# Side-chain replacements in a minibinder against a VOC domain protein

A tryptophan on a β-strand, with methionines and other aromatic residues nearby, marks this site on a VOC domain-containing protein from Alphaproteobacteria. All structures and binding changes described here are model predictions rather than experimental observations.

Target sequence: MTVADPVGSFIWYELLTSDVEGAAAFYREVVGWTIATHADPDAGGLDYRMIVRDDGGMAGGAMQITEEMAQGGARPIWLPYLYVEDVDAAVEAIAAEGGKVQMPATDLPVGRIAMVADPQGVPIYLMKPIPPADQPDAFSDVFSVSQNQRVRWNELASPDQAGSMTFYGRHFGFTFDEKMPMGELGDYCFIGHHGQTLGAIMQRQEESQPAVWMFYFGVPSIAEAKAAIEANGGAVLMGPHEVPGGDWIVVATDPQGAGFGLVGPKGD

Starting binder, 76 residues: KKKMSEKYRFALAILLSYLISLEIQAQNAEGEERERLEELAEKWEEALEEAVEEYLEEEGDDDDDEAEEFRFFLRR

Predicted structure:
Amino acid sequence: MTVADPVGSFIWYELLTSDVEGAAAFYREVVGWTIATHADPDAGGLDYRMIVRDDGGMAGGAMQITEEMAQGGARPIWLPYLYVEDVDAAVEAIAAEGGKVQMPATDLPVGRIAMVADPQGVPIYLMKPIPPADQPDAFSDVFSVSQNQRVRWNELASPDQAGSMTFYGRHFGFTFDEKMPMGELGDYCFIGHHGQTLGAIMQRQEESQPAVWMFYFGVPSIAEAKAAIEANGGAVLMGPHEVPGGDWIVVATDPQGAGFGLVGPKGD
Amino acid sequence: KKKMSEKYRFALAILLSYLISLEIQAQNAEGEERERLEELAEKWEEALEEAVEEYLEEEGDDDDDEAEEFRFFLRR
């Protein structure tokens, strides 16, 4: 069969940033990605940089926030692209449920995209990709439960967990059959999707916590990555803390304020 | 024999990090905000302890070492 990604797959990750060169320098040191040191002259005036893994595959993209986007309220953030079969129908359905269109459906050479806020105000991209002509069976591998330099976990601390679980279940086929019970705080509900666990949705406990997806990138050494964050102008918000028999995590902001997570061995 | 699954260890790492973040925020706060954060952190810690106990009870075997290790980290 020619379709590799089912509806609801996380197929791309994109950093919007107020300083794409500064952010590129930061993530090269922290995650080890290859990112161009200058704008692509063929990108039509946009400063969009591909984020390339050591194995030559992609991890996502980074885009300079334009003055127009900033005046419209755009701030540094990592955003997911979720696969849909019909971007226009998805935009219409989401708007009818109380979501908002933040960027109308637009054709690009790589596919048709839109950006919406879901009914809880969480921003996401929707995409119907057009695979490369020489790779008609291409699938996205920007997510992996285990591999470094990819997103390994997608987490949403939702203002309304039940509403989010209903919304993502309806539109993206997420299931929530497994959870870590947290009593009256609301369970930490794992996202099932076609036999994979993509991450979790939980109930936000603090109104100051932004209603956005959080992505955890795999790194080979949490200790080295933490040091790189601090040496390169980021700020560690949580972690690292020792846990039994597992990987360690860090939550941080980059120098422009975009939040992200890291996961991997403790390192030395 | 059965050890805690990778997704559960990942969740524990994240949720423990949230708990420690709340405790640090409480230490840096004063008055009613400190009390609020301390109460939230206490509820979070109790929920985490119960979650681990329920998980280990469902596995029903030699997981006492993992439970003790986790409780040790919670107490710090």
């Amino acid at each position: 069969m020619t379709v590799a990604d089912p509806v609801g797959s996380f197929i791309w990750y994109e950093l919007l940033t107020s300083d794409v060169e500064g952010a590129a320098a930061f993530y090269r040191e922290v995650v080890g990605w290859t990112i161009a040191t200058h704008a692509d002259p063929d990108a039509g005036g946009l400063d969009y940089r591909m984020i390339v893994r050591d194995d030559g595959g992609m991890a996502g993209g980074a885009m300079q926030i334009t003055e127009e986007m900033a005046q419209g309220g755009a701030r540094p953030i990592w955003l997911p692209y979720l696969y849909v079969e019909d971007v226009d129908a998805a935009v219409e359905a989401i708007a009818a449920e109380g979501g908002k269109v933040q960027m109308p459906a637009t054709d690009l050479p790589v596919g048709r995209i839109a950006m919406v806020a879901d009914p809880q105000g969480v921003p996401i991209y929707l995409m119907k990709p057009i695979p490369p002509a020489d790779q008609p069976d291409a699938f996205s591998d920007v997510f992996s439960v285990s591999q470094n330099q990819r997103v390994r976990w997608n987490e949403l601390a939702s203002p309304d967990q039940a509403g989010s679980m209903t919304f993502y279940g309806r539109h993206f086929g997420f299931t929530f059959d497994e959870k870590m019970p947290m009593g009256e705080l609301g369970d930490y509900c794992f996202i099932g999707h076609h036999g994979q666990t993509l991450g979790a949705i939980m109930q936000r406990q603090e109104e100051s916590q932004p209603a956005v997806w959080m992505f955890y990138f795999g790194v080979p050494s949490i200790a080295e990555a933490k040091a790189a964050i601090e040496a390169n102008g980021g700020a560690v918000l949580m972690g690292p803390h020792e846990v039994p028999g597992g990987d360690w995590i860090v939550v941080a902001t980059d120098p422009q304020g975009a939040g992200f997570g890291l996961v991997g061995p403790k390192g030395d | 024999k059965k050890k805690m699954s990778e997704k559960y260890r990942f969740a524990l790492a994240i949720l423990l990090s949230y708990l420690i973040s709340l405790e640090i925020q409480a230490q840096n706060a004063e008055g009613e905000e400190r009390e609020r954060l301390e109460e939230l952190a206490e509820k979070w810690e109790e929920a985490l302890e119960e979650a681990v106990e329920e998980y280990l009870e469902e596995e029903g075997d030699d997981d006492d070492d993992e439970a003790e290790e986790f409780r040790f980290f919670l107490r710090r």

The binder's first helix lies across the target's Trp153, Phe190, Met180 and Met238. Its second helix covers Met182, and its third rests against the loop around Pro244. Each mutant is made from, and compared with, the reference, meaning the best design so far. Replacements are always in the binder.

## Ser17 to Thr, Ala51 to Ser

Predicted affinity rises. In the first helix, Thr17 keeps serine's contact with the target's Met238 and also reaches Ile249, plausibly through its extra methyl group. In the second, Ser51 gives up alanine's contact with Met180 but hydrogen-bonds to the backbone of Pro181. Either could explain the gain, and this mutant becomes the reference.

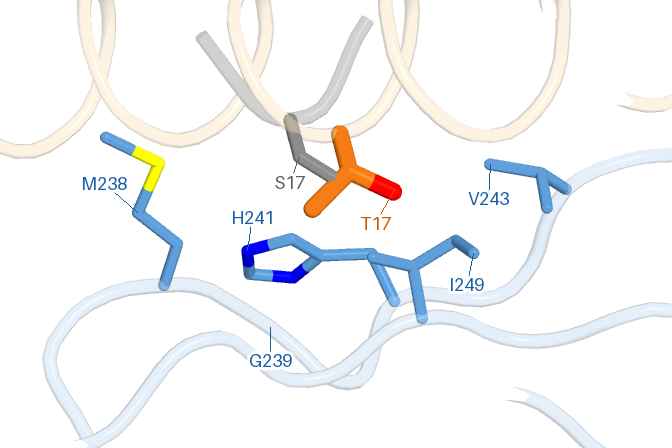
Ser17 to Thr near Met238 and Ile249, with the old side chain gray, the new one orange and target residues blue. In every panel, a dashed line is a polar contact in that particular model; the description keeps to bonds found in a majority of the models.

## Lys7 to Tyr, Ser51 to Arg

The predicted effect is negative. Tyr7 still lies against the target's Trp153 and Phe190, but trades lysine's salt bridge with Glu178 for a hydrogen bond and loses the hydrogen bond to Thr197. Arg51 keeps the bond to Pro181, so the missing charge pair is the likelier cause. The reference stays.

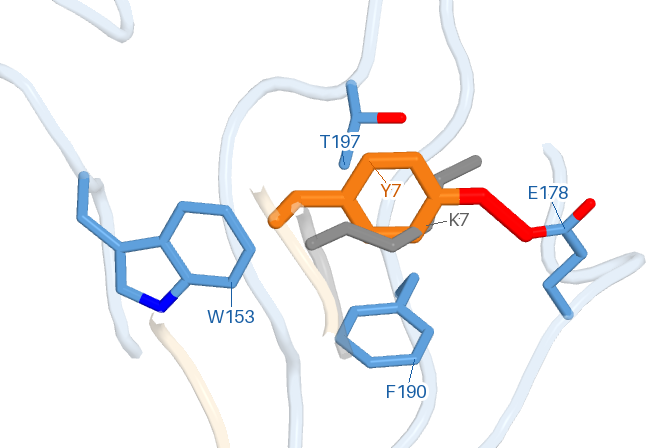
Lys7 to Tyr beside the target's Trp153, Glu178, Phe190 and Thr197.

## Ser21 to Asn, Phe70 to Ile

Predicted affinity is about the same, and neither replacement is kept. Asn21 meets the target's Met238 as serine does. In the third helix, Ile70 holds Pro244 but loses Gly245, suggesting that the ring is dispensable.

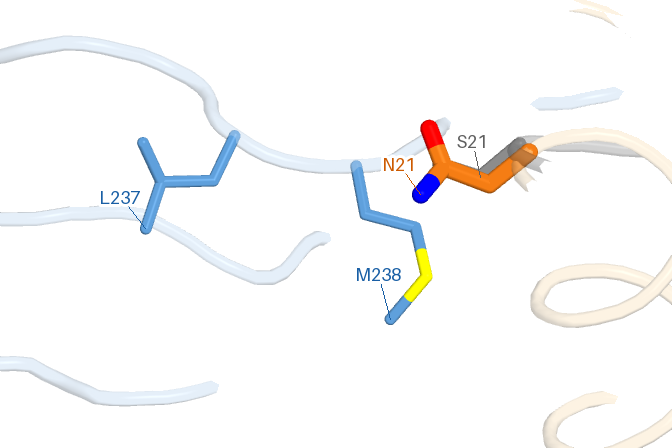
Ser21 to Asn beside the target's Leu237 and Met238.

## Leu12 to Gly, Leu15 to Tyr, Leu40 to Met

This mutant is far less likely to bind, by the model, and is discarded. It cannot be placed reliably on the target, so its contacts are unknown. In the reference, Leu12 and Leu15 share the target's Met180, Leu15 also meets Met182 and Tyr188, and Leu40 touches Gln205. Glycine may weaken the helix, and tyrosine may crowd the methionines.

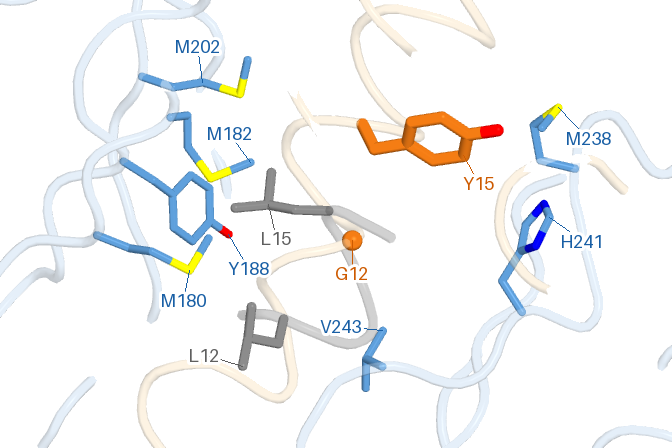
Leu15 to Tyr and Leu12 to Gly near the target's Met180, Met182 and Tyr188.

## Leu12 to Asn, Ile14 to Leu

Predicted affinity falls, leaving the reference in place. Asn12 still touches the target's Met180, but offers a polar amide to a nonpolar neighbor. Leu14 keeps Tyr216 and Ile249 while losing Trp153. Either the polarity or the altered branching could be responsible.

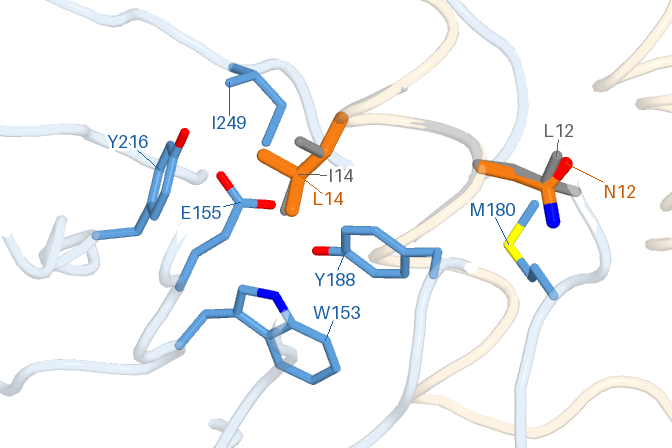
Ile14 to Leu and Leu12 to Asn near the target's Trp153, Met180, Tyr216 and Ile249.

## Lys7 to Val, Arg9 to Glu, Ala11 to Tyr

The predicted effect is strongly negative, and the mutant is dropped. No trustworthy complex emerges, so explanations rest on the reference. Valine cannot pair with the target's Glu178, glutamate puts negative charge beside the Gly245 loop and its Asp247, and tyrosine may not fit where alanine meets Tyr188 and Phe190.

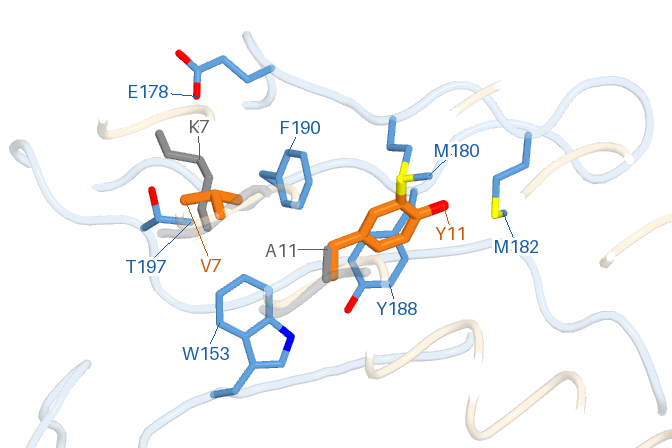
Ala11 to Tyr and Lys7 to Val near the target's Glu178, Tyr188 and Phe190.

## Thr17 to Ser, Arg36 to Lys, Ser51 to Ala

Predicted affinity falls, and the reference holds. Lys36 does not sustain arginine's salt bridge with the target's Glu206, and Ala51 loses the hydrogen bond to Pro181. Ser17 still reaches Met238 and Ile249 and adds His241, which points suspicion toward the lost polar interactions.

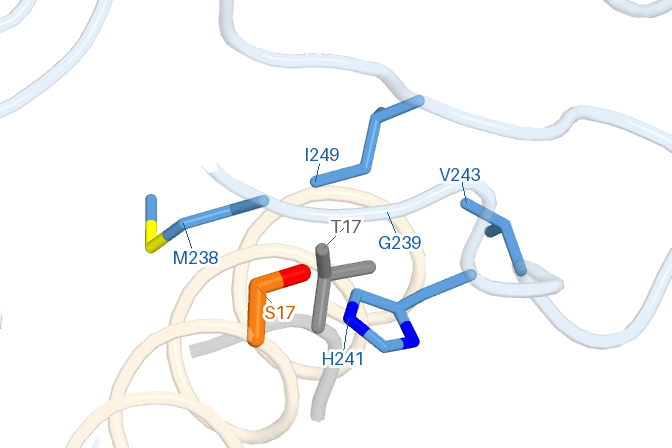
Thr17 to Ser among the target's Met238, His241 and Ile249.

## Phe10 to Ile, Tyr18 to Lys, Gln25 to Arg

This mutant is more likely to bind, by the model, and becomes the reference. Lys18 exchanges tyrosine's hydrogen bonds and methionine packing for a salt bridge with the target's Glu155. Arg25 pairs with Glu206, where glutamine has no lasting contact. Ile10 keeps Trp153 but gives up Arg152, Asp247 and Val263. The new charge pairs may outweigh the lost aromatic packing, although no replacement is tested alone.

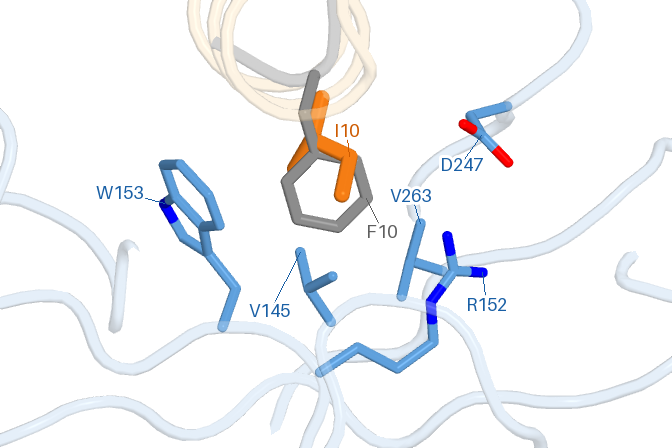
Phe10 to Ile near the target's Arg152, Trp153, Asp247 and Val263.

## Ala13 to His, Ile20 to Tyr, Ser51 to Ala

The predicted effect is negative, so none is kept. His13 leaves the target's Ile249 and hydrogen-bonds to the backbone of Pro244 and Asp247, while the binder's Arg9 loses its bond to Gly245. Tyr20 meets His241 as isoleucine does. Ala51 again forfeits the Pro181 hydrogen bond, a plausible cost shared with the earlier reversion.

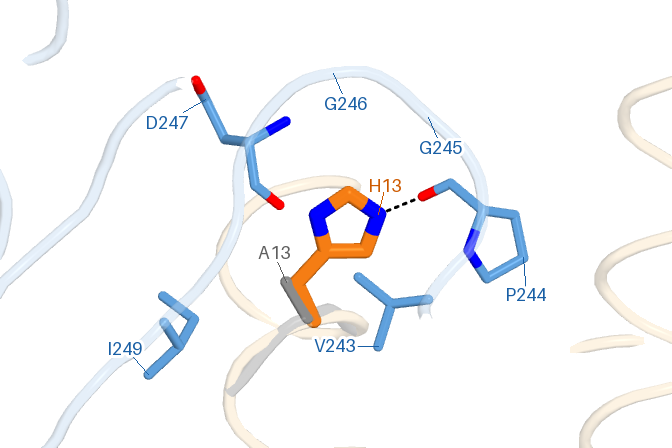
Ala13 to His beside the target's Val243, Pro244 and Asp247.

## Glu6 to Arg, Ile20 to Leu, Glu45 to Gly

Predicted affinity barely moves, and the reference stays. Arg6 turns a salt bridge with the target's Arg152 into a like-charge encounter, but removes glutamate's own such encounter with Asp247, so the effects may cancel. Leu20 keeps His241, and position 45 makes no stable target contact in either form.

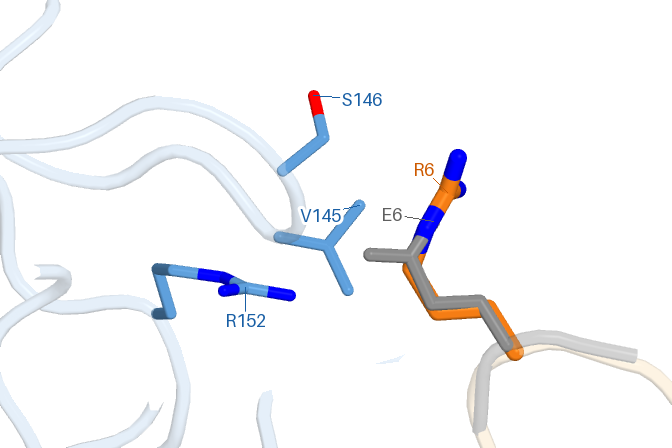
Glu6 to Arg near the target's Val145, Ser146 and Arg152.

## Ser21 to Asn, Asp61 to Ile

The predicted effect is neutral, and the mutant is set aside. Asn21 again preserves the contact with the target's Met238. Position 61, in a binder loop, engages the target with neither side chain.

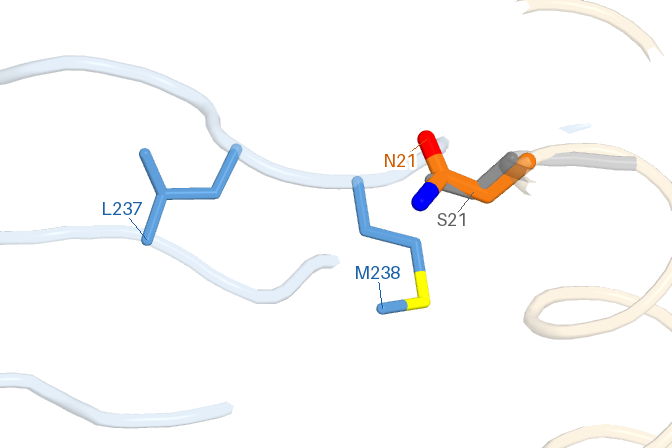
Ser21 to Asn next to the target's Leu237 and Met238.

## Met4 to Arg, Phe70 to Ile

By the model, binding is about as likely as before, and the reference stands. Loop position 4 has no persistent partner either way, while Ile70 again keeps the target's Pro244 and releases Gly245.

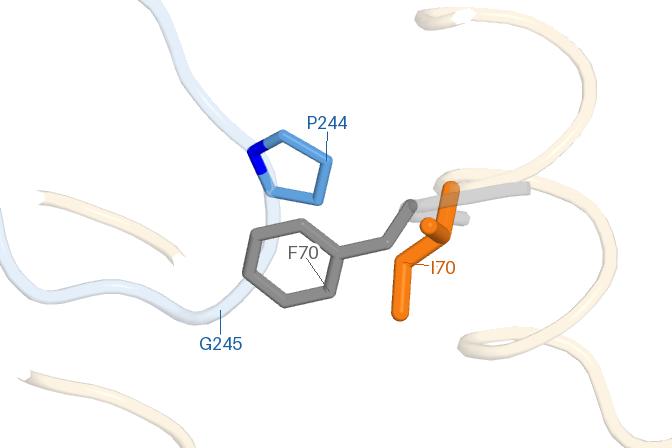
Phe70 to Ile beside the target's Pro244 and Gly245.

## Ile20 to Leu, Phe70 to Ile

Predicted affinity is essentially unchanged, so neither is adopted. Leu20 retains the target's His241 and Ile70 retains Pro244. Both spots appear to accept more than one hydrophobic shape.

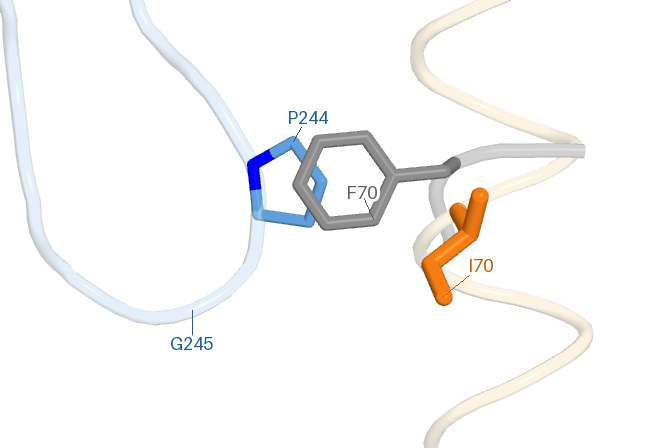
Phe70 to Ile at the target's Pro244 and Gly245.

## Glu6 to Arg, Phe70 to Ile, Phe73 to Met

The predicted effect is again neutral, and nothing carries forward. Arg6 loses the salt bridge with the target's Arg152, and Ile70 loses Gly245. Flexible Met73 spreads from Pro244 onto Glu242 and Val243, without a net gain for the mutant.

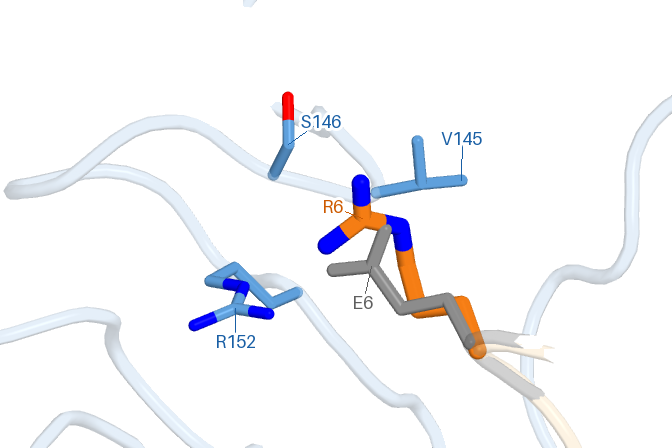
Glu6 to Arg beside the target's Val145, Ser146 and Arg152.

## Lys7 to Ile, Leu15 to Trp, Leu16 to Tyr

This mutant is less likely to bind, by the model, and is not kept. Trp15 adds the target's Leu185 and Met202 to leucine's contacts, and Tyr16 stays on Val243. Ile7 preserves lysine's packing but cannot pair with Glu178. That loss may explain the result, since every mutant lacking Lys7 fares worse, though the bulky rings could also contribute.

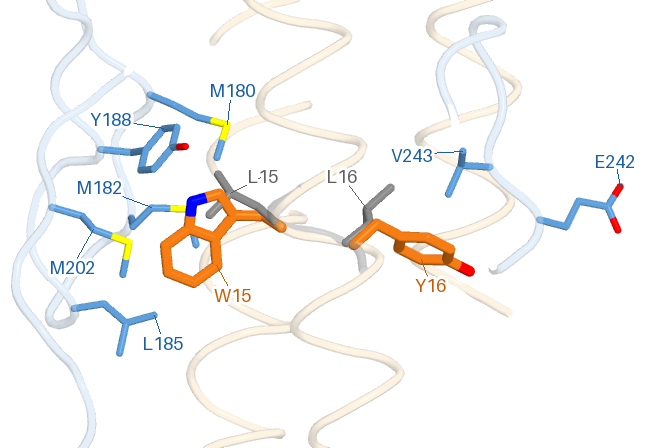
Leu15 to Trp and Leu16 to Tyr near the target's Met180, Met182, Tyr188 and Val243.

## Ile10 to Gln, Trp44 to Phe

Predicted affinity holds roughly level, and the reference remains. Gln10 still meets the target's Trp153 despite its polarity. In the second helix, the smaller Phe44 loses Met202 but covers Met182, Leu185 and Gln205, which seems sufficient.

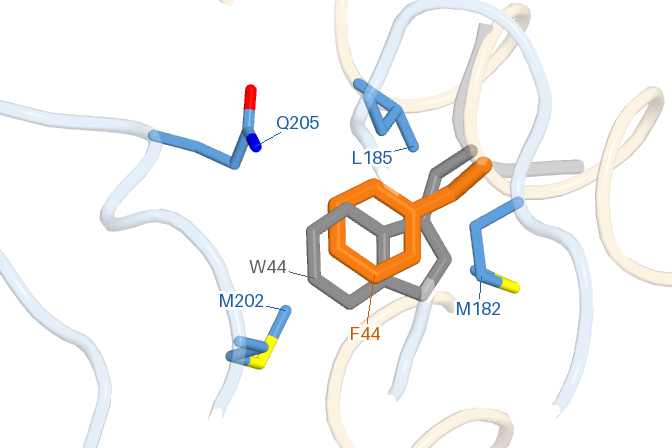
Trp44 to Phe among the target's Met182, Leu185, Met202 and Gln205.

## Glu6 to Arg, Ile10 to Leu, Ala47 to His

The predicted effect is negligible, so the reference is retained. His47 extends from the target's Met182 along the loop to Leu185 and hydrogen-bonds to Glu184, while Leu10 adds Val263. These gains may be offset because Arg6 cannot pair with Arg152 and the binder's Arg9 loses its bonds to Gly245 and Asp247.

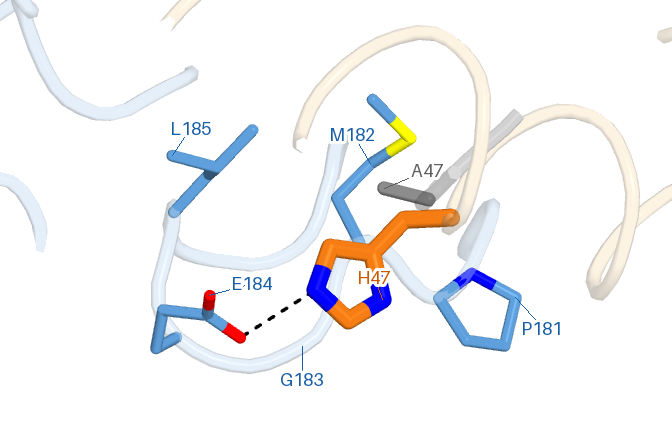
Ala47 to His along the target's loop from Pro181 to Leu185.

## The final design

The best design carries Phe10 to Ile, Ser17 to Thr, Tyr18 to Lys, Gln25 to Arg and Ala51 to Ser. Its predicted affinity is far above that of the starting binder, and its interface is modelled with confidence.

Final sequence: KKKMSEKYRIALAILLTKLISLEIRAQNAEGEERERLEELAEKWEEALEESVEEYLEEEGDDDDDEAEEFRFFLRR

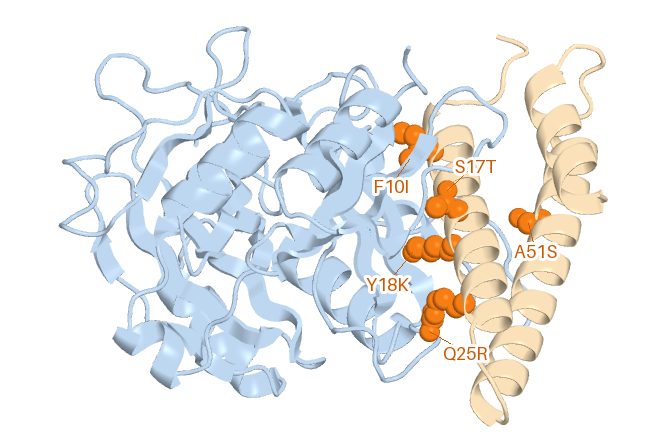
The final complex, with the target pale blue, the binder pale orange and side chains that differ from the start as orange spheres.

## What this target wants from a binder

The predictions favor a nonpolar helix face bordered by positive charges, although grouped replacements leave individual contributions uncertain. Binder Ala11, Leu12, Ile14 and Leu15 cover the target's Trp153, Met180, Met182, Tyr188 and Phe190. Thr17 meets Met238 and Ile249, and an aromatic residue at 44 covers Met182 and Leu185. Around these, Lys7 pairs with the target's Glu178, Lys18 with Glu155, Arg9 with Asp247, and Arg25 and Arg36 with Glu206. Ser51 hydrogen-bonds to the Pro181 backbone.

Binder positions 6, 10, 20, 21, 70 and 73 appear tolerant of the alternatives tried. The predictions argue against removing the charge at 7, shortening Arg36, returning 51 to alanine, placing glycine or asparagine at 12, and putting large rings at 11 or 15.